Antibody replacements against a MarR family transcriptional regulator

The surface this binder covers on its target, a MarR family transcriptional regulator, consists mainly of two short helices and the turn between them, with a stretch of loop alongside. It mixes small and hydrophobic side chains with exposed backbone and some charged residues.

Target sequence: MPADQDDRPSWGYTEVAAHLGISVGAARSRKSRGALPAPDDTTIPDRPRWKPSTFTGWKPPGQGYRSDLADRTTDEQPTG

Starting antibody Fv: VH: EVQLVESGGGLVQPGGSLRLSCAASGFTSSSGGFHWVRQAPGKGLEWVASISTYLGITYYADSVKGRFTISADTSKNTAYLQMNSLRAEDTAVYYCARPDVLGGIPAFAYWGQGTLVTVSS VL: DIQMTQSPSSLSASVGDRVTITCRASQSVDSYLAWYQQKPGKAPKLLIYSASSLQSGVPSRFSGSRSGTDFTLTISSLQPEDFATYYCQQYYSDPWTFGQGTKVEIK

Computed backbone of the complex, before any changes:
């Protein structure tokens, strides 16, 4: 497991999307809205990077079950 | 060894219900969520539903919205697809799929063997 | 929704031939495109991700490329075990969408 030896900010949007189980575009949207943790490396502005440990301990904002939107297929509410 | 095993398929009349399960083993965590993809006989692949267990969010294809409910029990590393008000066009092999979280690959790197759902009078 | 259009819908080729399958996205998916192989009675198998990255364990005769919204899967020298249906899939935007498939027959 590369993450257990190397906690450099090596995760981009694809790694975040894979970790969260969402599309890459949804990961970009969540970052844009402040619904992801702050990146650990912003040297390249359009290519933020995170340490894996930033996500393994992170709790997303909002409620854990999204009861008001559980039945929807296209417009799930990621912030809530 | 990572493995996904679907179960719960079978023959059901239109308007009936079935519950599918996807048991995951060998994964380091339940991150990456669970995804259902179906394939009608002789047809292509169609995404059906996803759950991001980490975010607590569910997503559905328009064709199943309001009839299917995806859920997960992270303590058992298992996802479920409750299918209600089944129609003939829901007849398909239902696959469970997951990304390769360790490899950073959001595409579906892991698939189960599929379970057949037949909706017929 | 992003529509993925594959062509051709089927083809026949001989062992050793170079085979090219194309997939066009109805709008930009960046490079977030995958290719899958599916044999009859089996689950799909991931071949290519990120348009051109070869999944572990996939033979090097498979390759992928991107030109804008046009994506290509190439089999450089077709083998008998490559008889299958191939699907592209975008994972940039919800809902995830697949192409209609390309059936490759070996003759």
């Amino acid at each position: 497991m590369p993450a257990d030896q190397d906690d450099r900010p090596s995760w981009g949007y694809t790694e975040v999307a894979a970790h969260l189980g969402i599309s890459v575009g949804a990961a970009r949207s969540r970052k844009s809205r402040g619904a992801l943790p702050a990146p650990d490396d912003t040297t390249i502005p359009d290519r933020p990077r995170w340490k894996p440990s930033t996500f393994t301990g992170w709790k997303p904002p909002g409620q854990g079950y999204r009861s008001d939107l559980a039945d929807r297929t296209t417009d799930e509410q990621p912030t809530g | 060894e990572v493995q996904l095993v679907e179960s719960g398929g079978g023959l059901v009349q239109p308007g009936g219900s079935l519950r599918l399960s996807c048991a995951a083993s060998g994964f380091t965590s339940s991150s990456g969520g669970f995804h259902w993809v179906r394939q009608a006989p002789g047809k292509g692949l169609e995404w059906v539903a996803s759950i991001s267990t980490y975010l607590g969010i569910t997503y559905y294809a328009d064709s199943v919205k309001g009839r299917f409910t995806i859920s997960a029990d992270t303590s058992k590393n298992t996802a479920y697809l409750q299918m209600n008000s089944l129609r003939a066009e829901d007849t398909a092999v239902y696959y469970c799929a997951r990304p390769d979280v360790l490899g950073g690959i959001p595409a579906f790197a892991y698939w189960g063997q599929g379970t057949l759902v037949t909706v017929s009078s | 929704d992003i529509q993925m259009t594959q062509s051709p819908s089927s083809l026949s080729a001989s062992v050793g031939d170079r085979v090219t399958i194309t997939c066009r996205a109805s709008q930009s998916v960046d490079s977030y495109l995958a290719w899958y192989q599916q044999k009859p009675g089996k689950a799909p198998k991931l071949l290519i991700y990120s348009a051109s990255s070869l999944q572990s364990g996939v033979p090097s005769r498979f390759s992928g490329s991107r030109s804008g919204t046009d994506f290509t899967l190439t089999i450089s020298s077709l083998q008998p075990e490559d008889f299958a249906t191939y699907y592209c899939q975008q994972y940039y935007s919800d809902p995830w969408t697949f192409g209609q498939g390309t059936k490759v027959e070996i003759k």

Numbering is sequential along each chain. All structures and outcomes here are computed predictions, judged at the interface, and none is measured. Each candidate is built on the baseline, the best design so far, and compared with it.

With heavy-chain L55→I and P106→K, computed binding goes down. In the baseline, L55 in CDR-H2 rests among target L20, I22, R30, W58 and P60, while P106 in CDR-H3 lies against target T14, A17, A18 and V24. The candidate has no reliable pose, and the two effects cannot be separated.

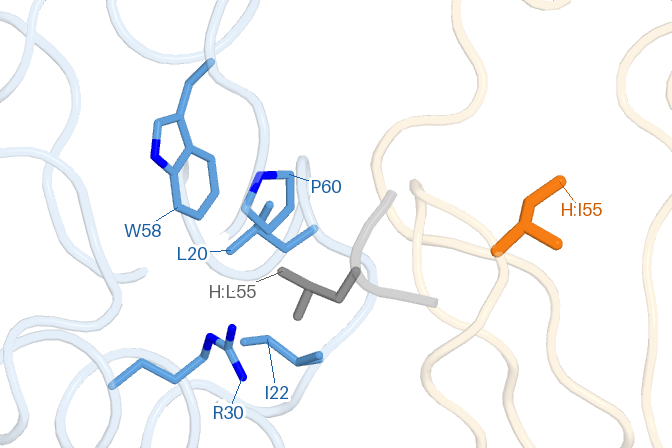
Heavy-chain L55→I is overlaid on the baseline pose near target L20, I22 and W58, with the old side chain gray, the new one orange and target residues blue. Dashes in these pictures mark polar contacts in a single prediction; the text goes by what most predictions agree on, which may be fewer bonds.

Heavy-chain G104→Q sends computed binding sharply down. This CDR-H3 glycine only grazes target T14, E15 and A18, yet with glutamine the complex cannot be modelled with confidence. There may be no room for a side chain beside the helix, or the loop may need glycine's backbone freedom.

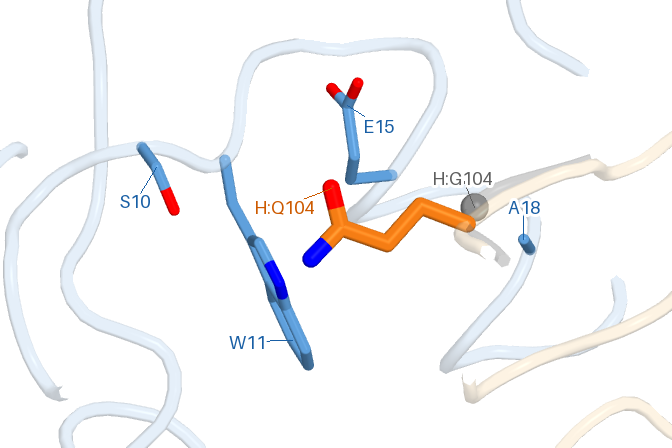
Heavy-chain G104→Q is shown beside target W11, E15 and A18.

When heavy-chain L55→F is paired with heavy-chain D100→V, computed binding goes far down. D100 in CDR-H3 only brushes target A18, and no dependable pose shows the new contacts. A ring might crowd the leucine's site, or the loop might need its aspartate.

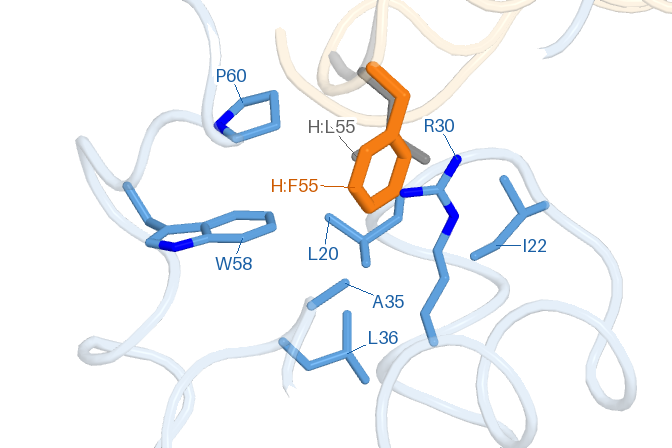
Heavy-chain L55→F appears among target L20, I22, R30, W58 and P60.

Computed binding goes steeply down with heavy-chain Y54→G and L55→F. Y54 in CDR-H2 lies against target H19, L20 and W58 and hydrogen-bonds to the backbone of target F55 and W58. Glycine has no side chain to do this, but the pose is uncertain and the phenylalanine could equally be responsible.

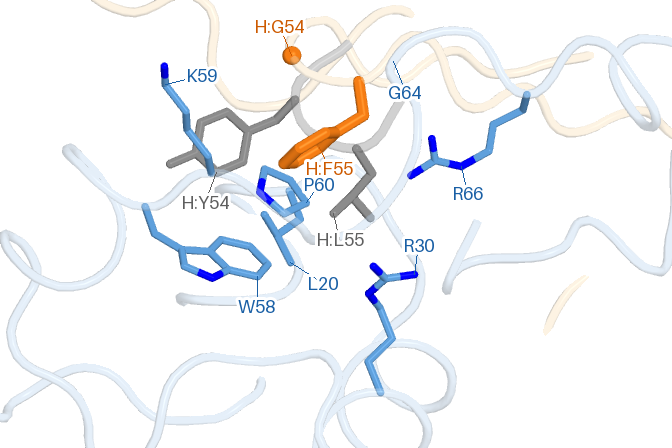
Heavy-chain Y54→G and L55→F are overlaid on the baseline pose near target L20, R30, W58 and P60.

Heavy-chain L55→F with light-chain Y32→E takes computed binding far down. Y32 in CDR-L1 covers target T14 and V24, unlikely partners for a carboxylate. No trustworthy pose emerges, as with the other candidates carrying L55→F, which casts suspicion on that replacement without isolating it.

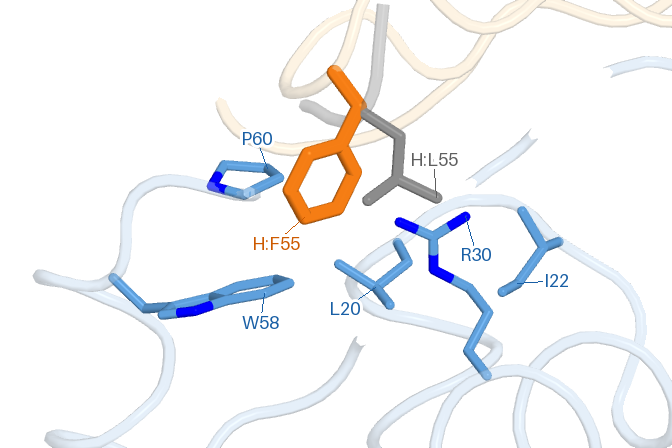
Heavy-chain L55→F is placed on the baseline pose beside target L20, I22, R30, W58 and P60.

With heavy-chain L55→I and light-chain Y32→F, computed binding holds about level, and the baseline stays. The isoleucine keeps the leucine's partners except target I22, and the phenylalanine keeps target V24 but loses T14. Light-chain D30 gains a salt bridge to target R28. Since isoleucine is tolerated here, heavy-chain P106→K is the likelier cause of the first candidate's decline.

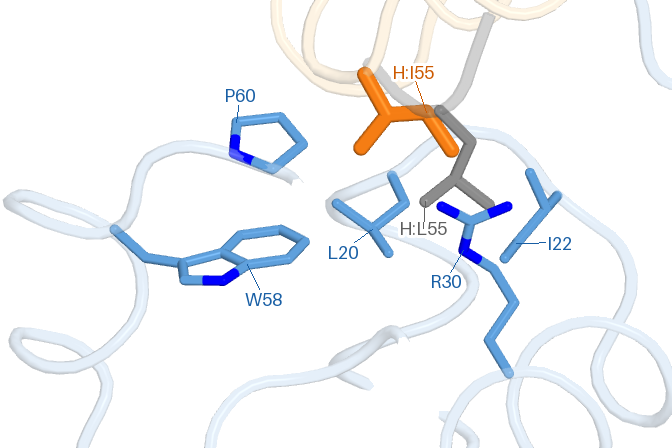
Heavy-chain L55→I is shown with target L20, I22, R30, W58 and P60.

Heavy-chain G33→A moves computed binding up, and this candidate becomes the baseline. The CDR-H1 glycine hardly reaches target G21, whereas alanine sits against it, so the methyl group probably fills a small gap at the turn. Heavy-chain S52 also meets G21, and light-chain D30 forms a salt bridge with target R28. The gain comes despite lost contacts from heavy-chain L55 to target W58, heavy-chain I57 to target E76, and light-chain W96 to target I22.

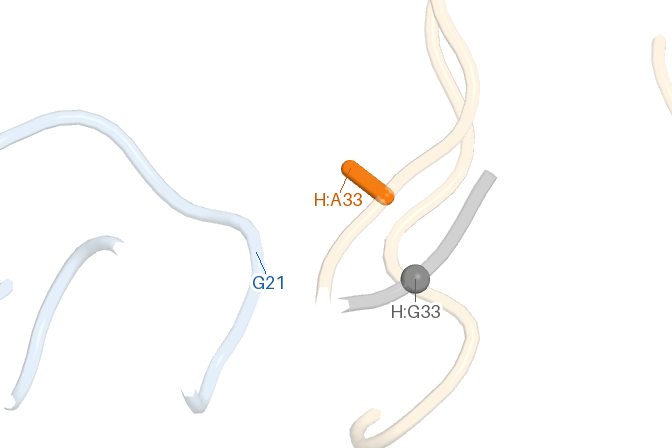
Heavy-chain G33→A is shown next to target G21.

Computed binding goes down with heavy-chain V101→S. This CDR-H3 position trades packing against target H19 for a hydrogen bond to the backbone of target A18. The binder shifts, losing the heavy-chain S31 hydrogen bond to H19, along with contacts from heavy-chain S52 to target G21 and light-chain Y32 to target T14. The new polar bond apparently cannot make up for the valine's nonpolar surface.

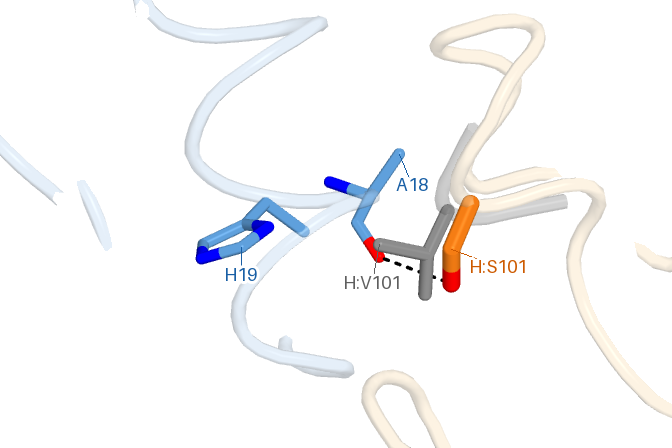
Heavy-chain V101→S appears beside target A18 and H19.

Together, heavy-chain Y54→S and P106→G bring computed binding sharply down. They remove the ring lying against target H19, L20 and W58 and the proline covering target T14, A17 and A18. Glycine may also loosen CDR-H3, but the pose is unresolved and either replacement could be responsible.

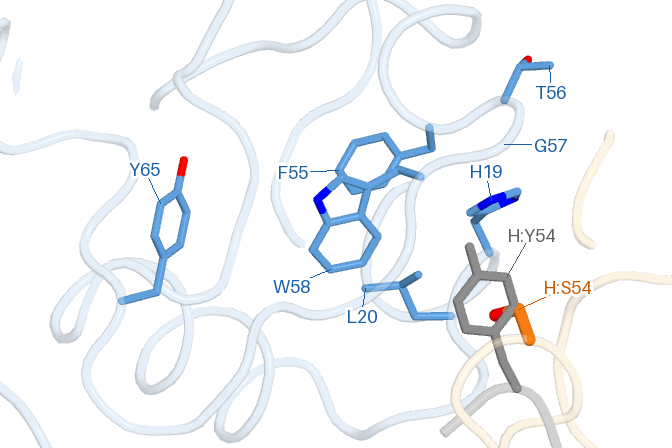
Heavy-chain Y54→S is shown near target H19, L20, F55 and W58.

Heavy-chain G56→D leaves computed binding about the same and is not kept. The pose moves, but neither residue at this CDR-H2 position makes a lasting contact with the target.

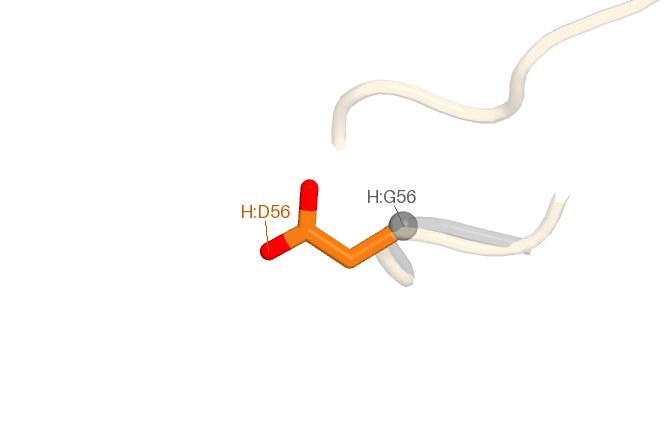
Heavy-chain G56→D is shown with the baseline overlaid on the new pose and no target residue close enough to draw.

For heavy-chain S30→G and Y54→K, computed binding is essentially unchanged, so the baseline stands. Position 30 has no stable target contact either way. The lysine lies along target L20 and P60 without the tyrosine's hydrogen bonds. In the shifted pose, heavy-chain V101 reaches target A18, while heavy-chain S31 loses its bond to target H19. The tyrosine therefore seems dispensable despite its extensive contacts.

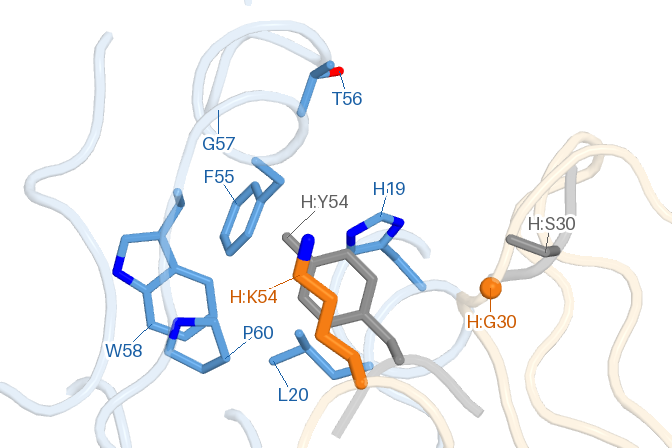
Heavy-chain Y54→K and S30→G appear with target H19, L20, W58 and P60.

With heavy-chain Y54→T and light-chain Y92→D, computed binding goes up, and both enter the baseline. The threonine touches target H19 and L20 and hydrogen-bonds to the H19 backbone. In CDR-L3, the aspartate gives up a bond to target S23 and packing against target G25, but keeps the backbone bond to G25 and adds a salt bridge to target R28. As the pose adjusts, heavy-chain V101 meets target A18 and light-chain W96 regains target I22. Charge pairing plausibly helps, although neither replacement is tested alone.

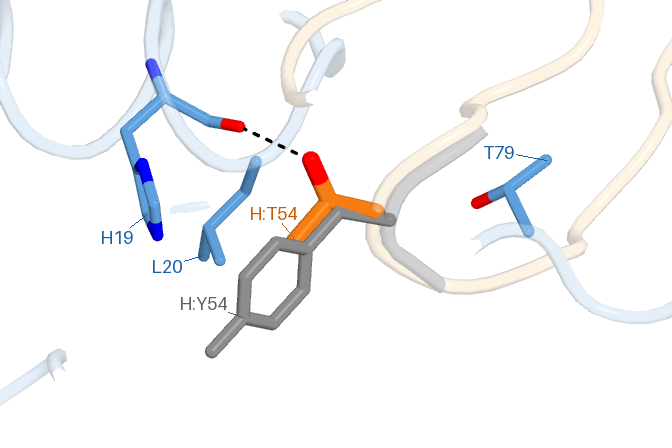
Heavy-chain Y54→T is shown near target H19, L20 and T79, with the baseline overlaid on the new pose.

Heavy-chain V101→I and G104→Q drive computed binding far down. In the baseline, V101 touches target A18 and H19, and G104 skims the same helix. The candidate has no credible pose. G104→Q caused a similar fall alone, so little can be learned about the isoleucine.

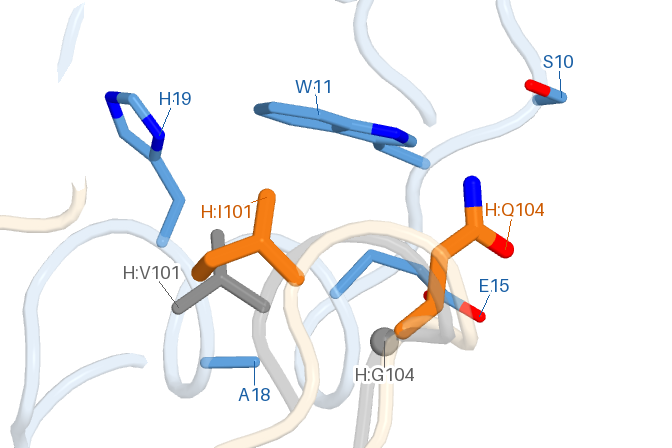
Heavy-chain V101→I and G104→Q are shown beside target W11, E15, A18 and H19.

Computed binding goes a long way down with heavy-chain S31→V and P106→A. The valine still touches target H19 but cannot supply serine's hydrogen bond, and the alanine keeps target A17 and A18 but loses T14. The pose shifts, and heavy-chain T54 stops packing against H19. Losing proline's rigidity may add to the cost, though each replacement's share is unknown.

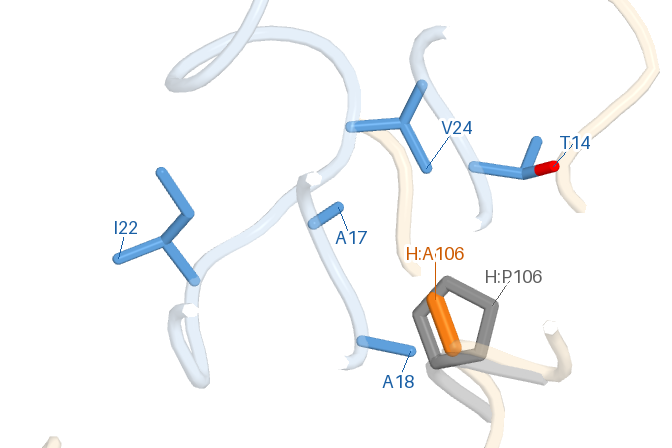
Heavy-chain P106→A appears with target T14, A17, A18 and V24.

Light-chain Y32→K takes computed binding steeply down. The tyrosine rests against target V24, and with lysine the binder cannot be placed reliably. Phenylalanine was tolerated here while glutamate accompanied a large drop, which suggests that this spot prefers an aromatic ring to a charge.

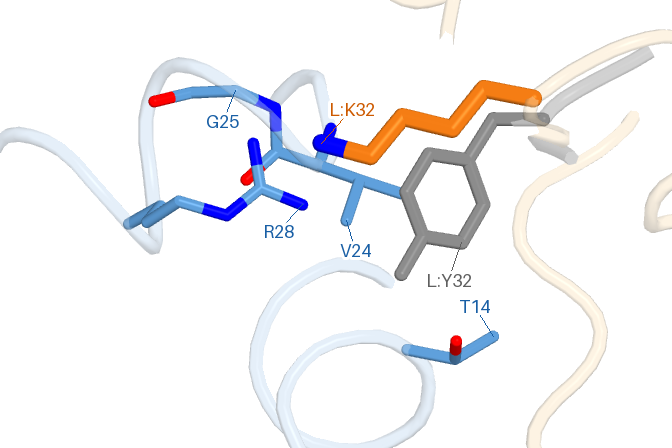
Light-chain Y32→K is overlaid on the baseline pose near target T14, V24, G25 and R28.

When heavy-chain L55→V accompanies light-chain Y91→R, computed binding goes far down. The baseline leucine touches target L20, I22 and P60, while Y91 in CDR-L3 lies against target V24 and shares a backbone hydrogen bond with it. Valine may be too short, or arginine ill suited to a nonpolar neighbor, but no firm pose distinguishes these explanations.

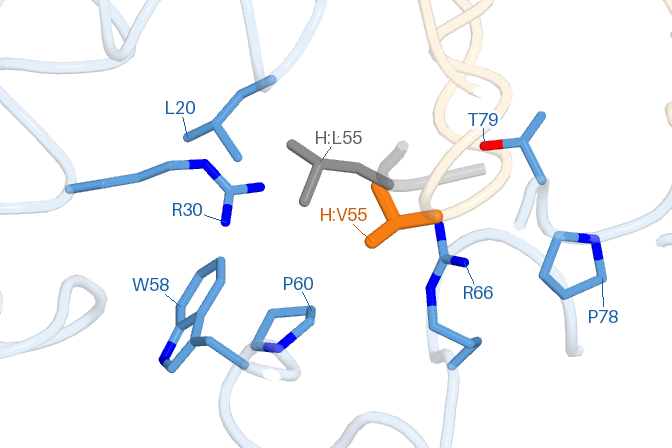
Heavy-chain L55→V is placed on the baseline pose near target L20, R30, W58 and P60.

Computed binding stays roughly level with heavy-chain T54→L, and the baseline keeps threonine. The leucine touches target H19 but loses the backbone bond and the contact with target L20. The shifted pose also separates heavy-chain L55 from target I22 and heavy-chain V101 from target A18. The contacts do not explain why these losses cost so little.

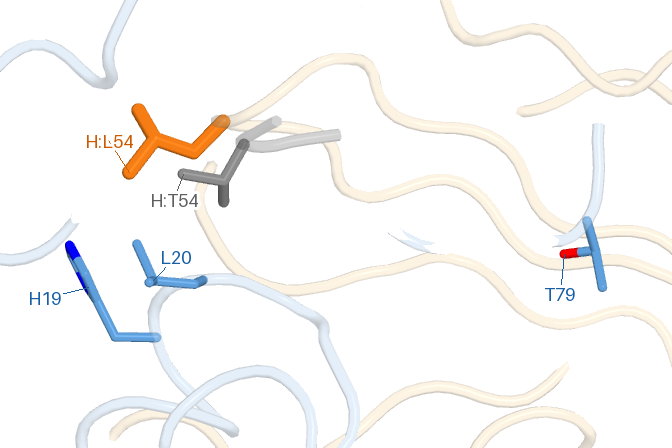
Heavy-chain T54→L is shown beside target H19, L20 and T79.

Heavy-chain G56→D with light-chain D92→E moves computed binding up, and both are kept. The glycine only brushes target Q77, P78 and T79, and its replacement has no persistent partner. The glutamate retains the backbone bond to target G25 and the salt bridge to target R28. The pose shifts, bringing heavy-chain L55 against target R30, while heavy-chain S31, G32 and T54 lose their hydrogen bonds to target H19. Because G56→D alone was neutral on an earlier baseline, glutamate's longer reach may be what helps, but the contacts do not clearly explain the gain.

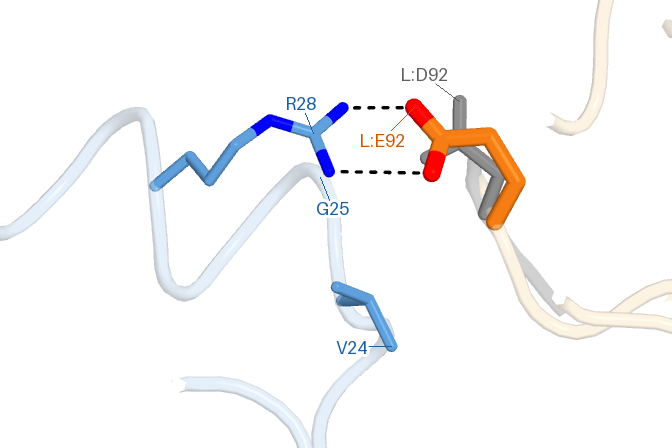
Light-chain D92→E appears with target V24, G25 and R28.

The best design overall carries heavy-chain G33→A, Y54→T and G56→D, plus light-chain Y92→E. Its computed binding is far above that of the start, and its interface is predicted with confidence.

Final design: VH: EVQLVESGGGLVQPGGSLRLSCAASGFTSSSGAFHWVRQAPGKGLEWVASISTTLDITYYADSVKGRFTISADTSKNTAYLQMNSLRAEDTAVYYCARPDVLGGIPAFAYWGQGTLVTVSS VL: DIQMTQSPSSLSASVGDRVTITCRASQSVDSYLAWYQQKPGKAPKLLIYSASSLQSGVPSRFSGSRSGTDFTLTISSLQPEDFATYYCQQYESDPWTFGQGTKVEIK

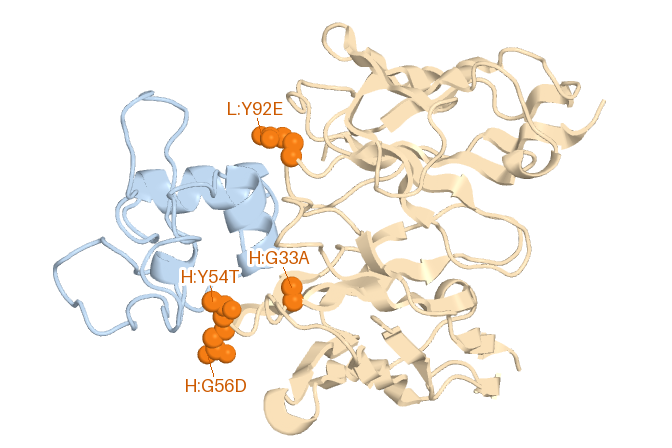
The whole final complex is shown with the target pale blue, the binder pale orange and the side chains that differ from the start as orange spheres.

Along the target helix from T14 to L20, the predictions favor a compact, largely nonpolar CDR-H3, with heavy-chain P99, V101 and P106 against the surface and glycine at 104. At the turn they favor a small methyl group, heavy-chain A33, while the hydroxyls of heavy-chain S31, S52 and Y59 bond to the backbone of target A18, L20 and G21, respectively. The patch around target L20, I22, W58 and P60 suits leucine at heavy-chain 55 and tolerates isoleucine. Heavy-chain 54 is more permissive and needs no ring.

On the light-chain side, the predictions favor aromatic residues at 32 and 91 against target V24, W96 against target I22 and S23, and an acidic residue at 92 facing target R28. They argue most directly against glutamine at heavy-chain 104, serine at heavy-chain 101 and lysine at light-chain 32. Phenylalanine or valine at heavy-chain 55, arginine at light-chain 91 and replacing heavy-chain P106 also look unfavorable, although that evidence comes only from paired replacements.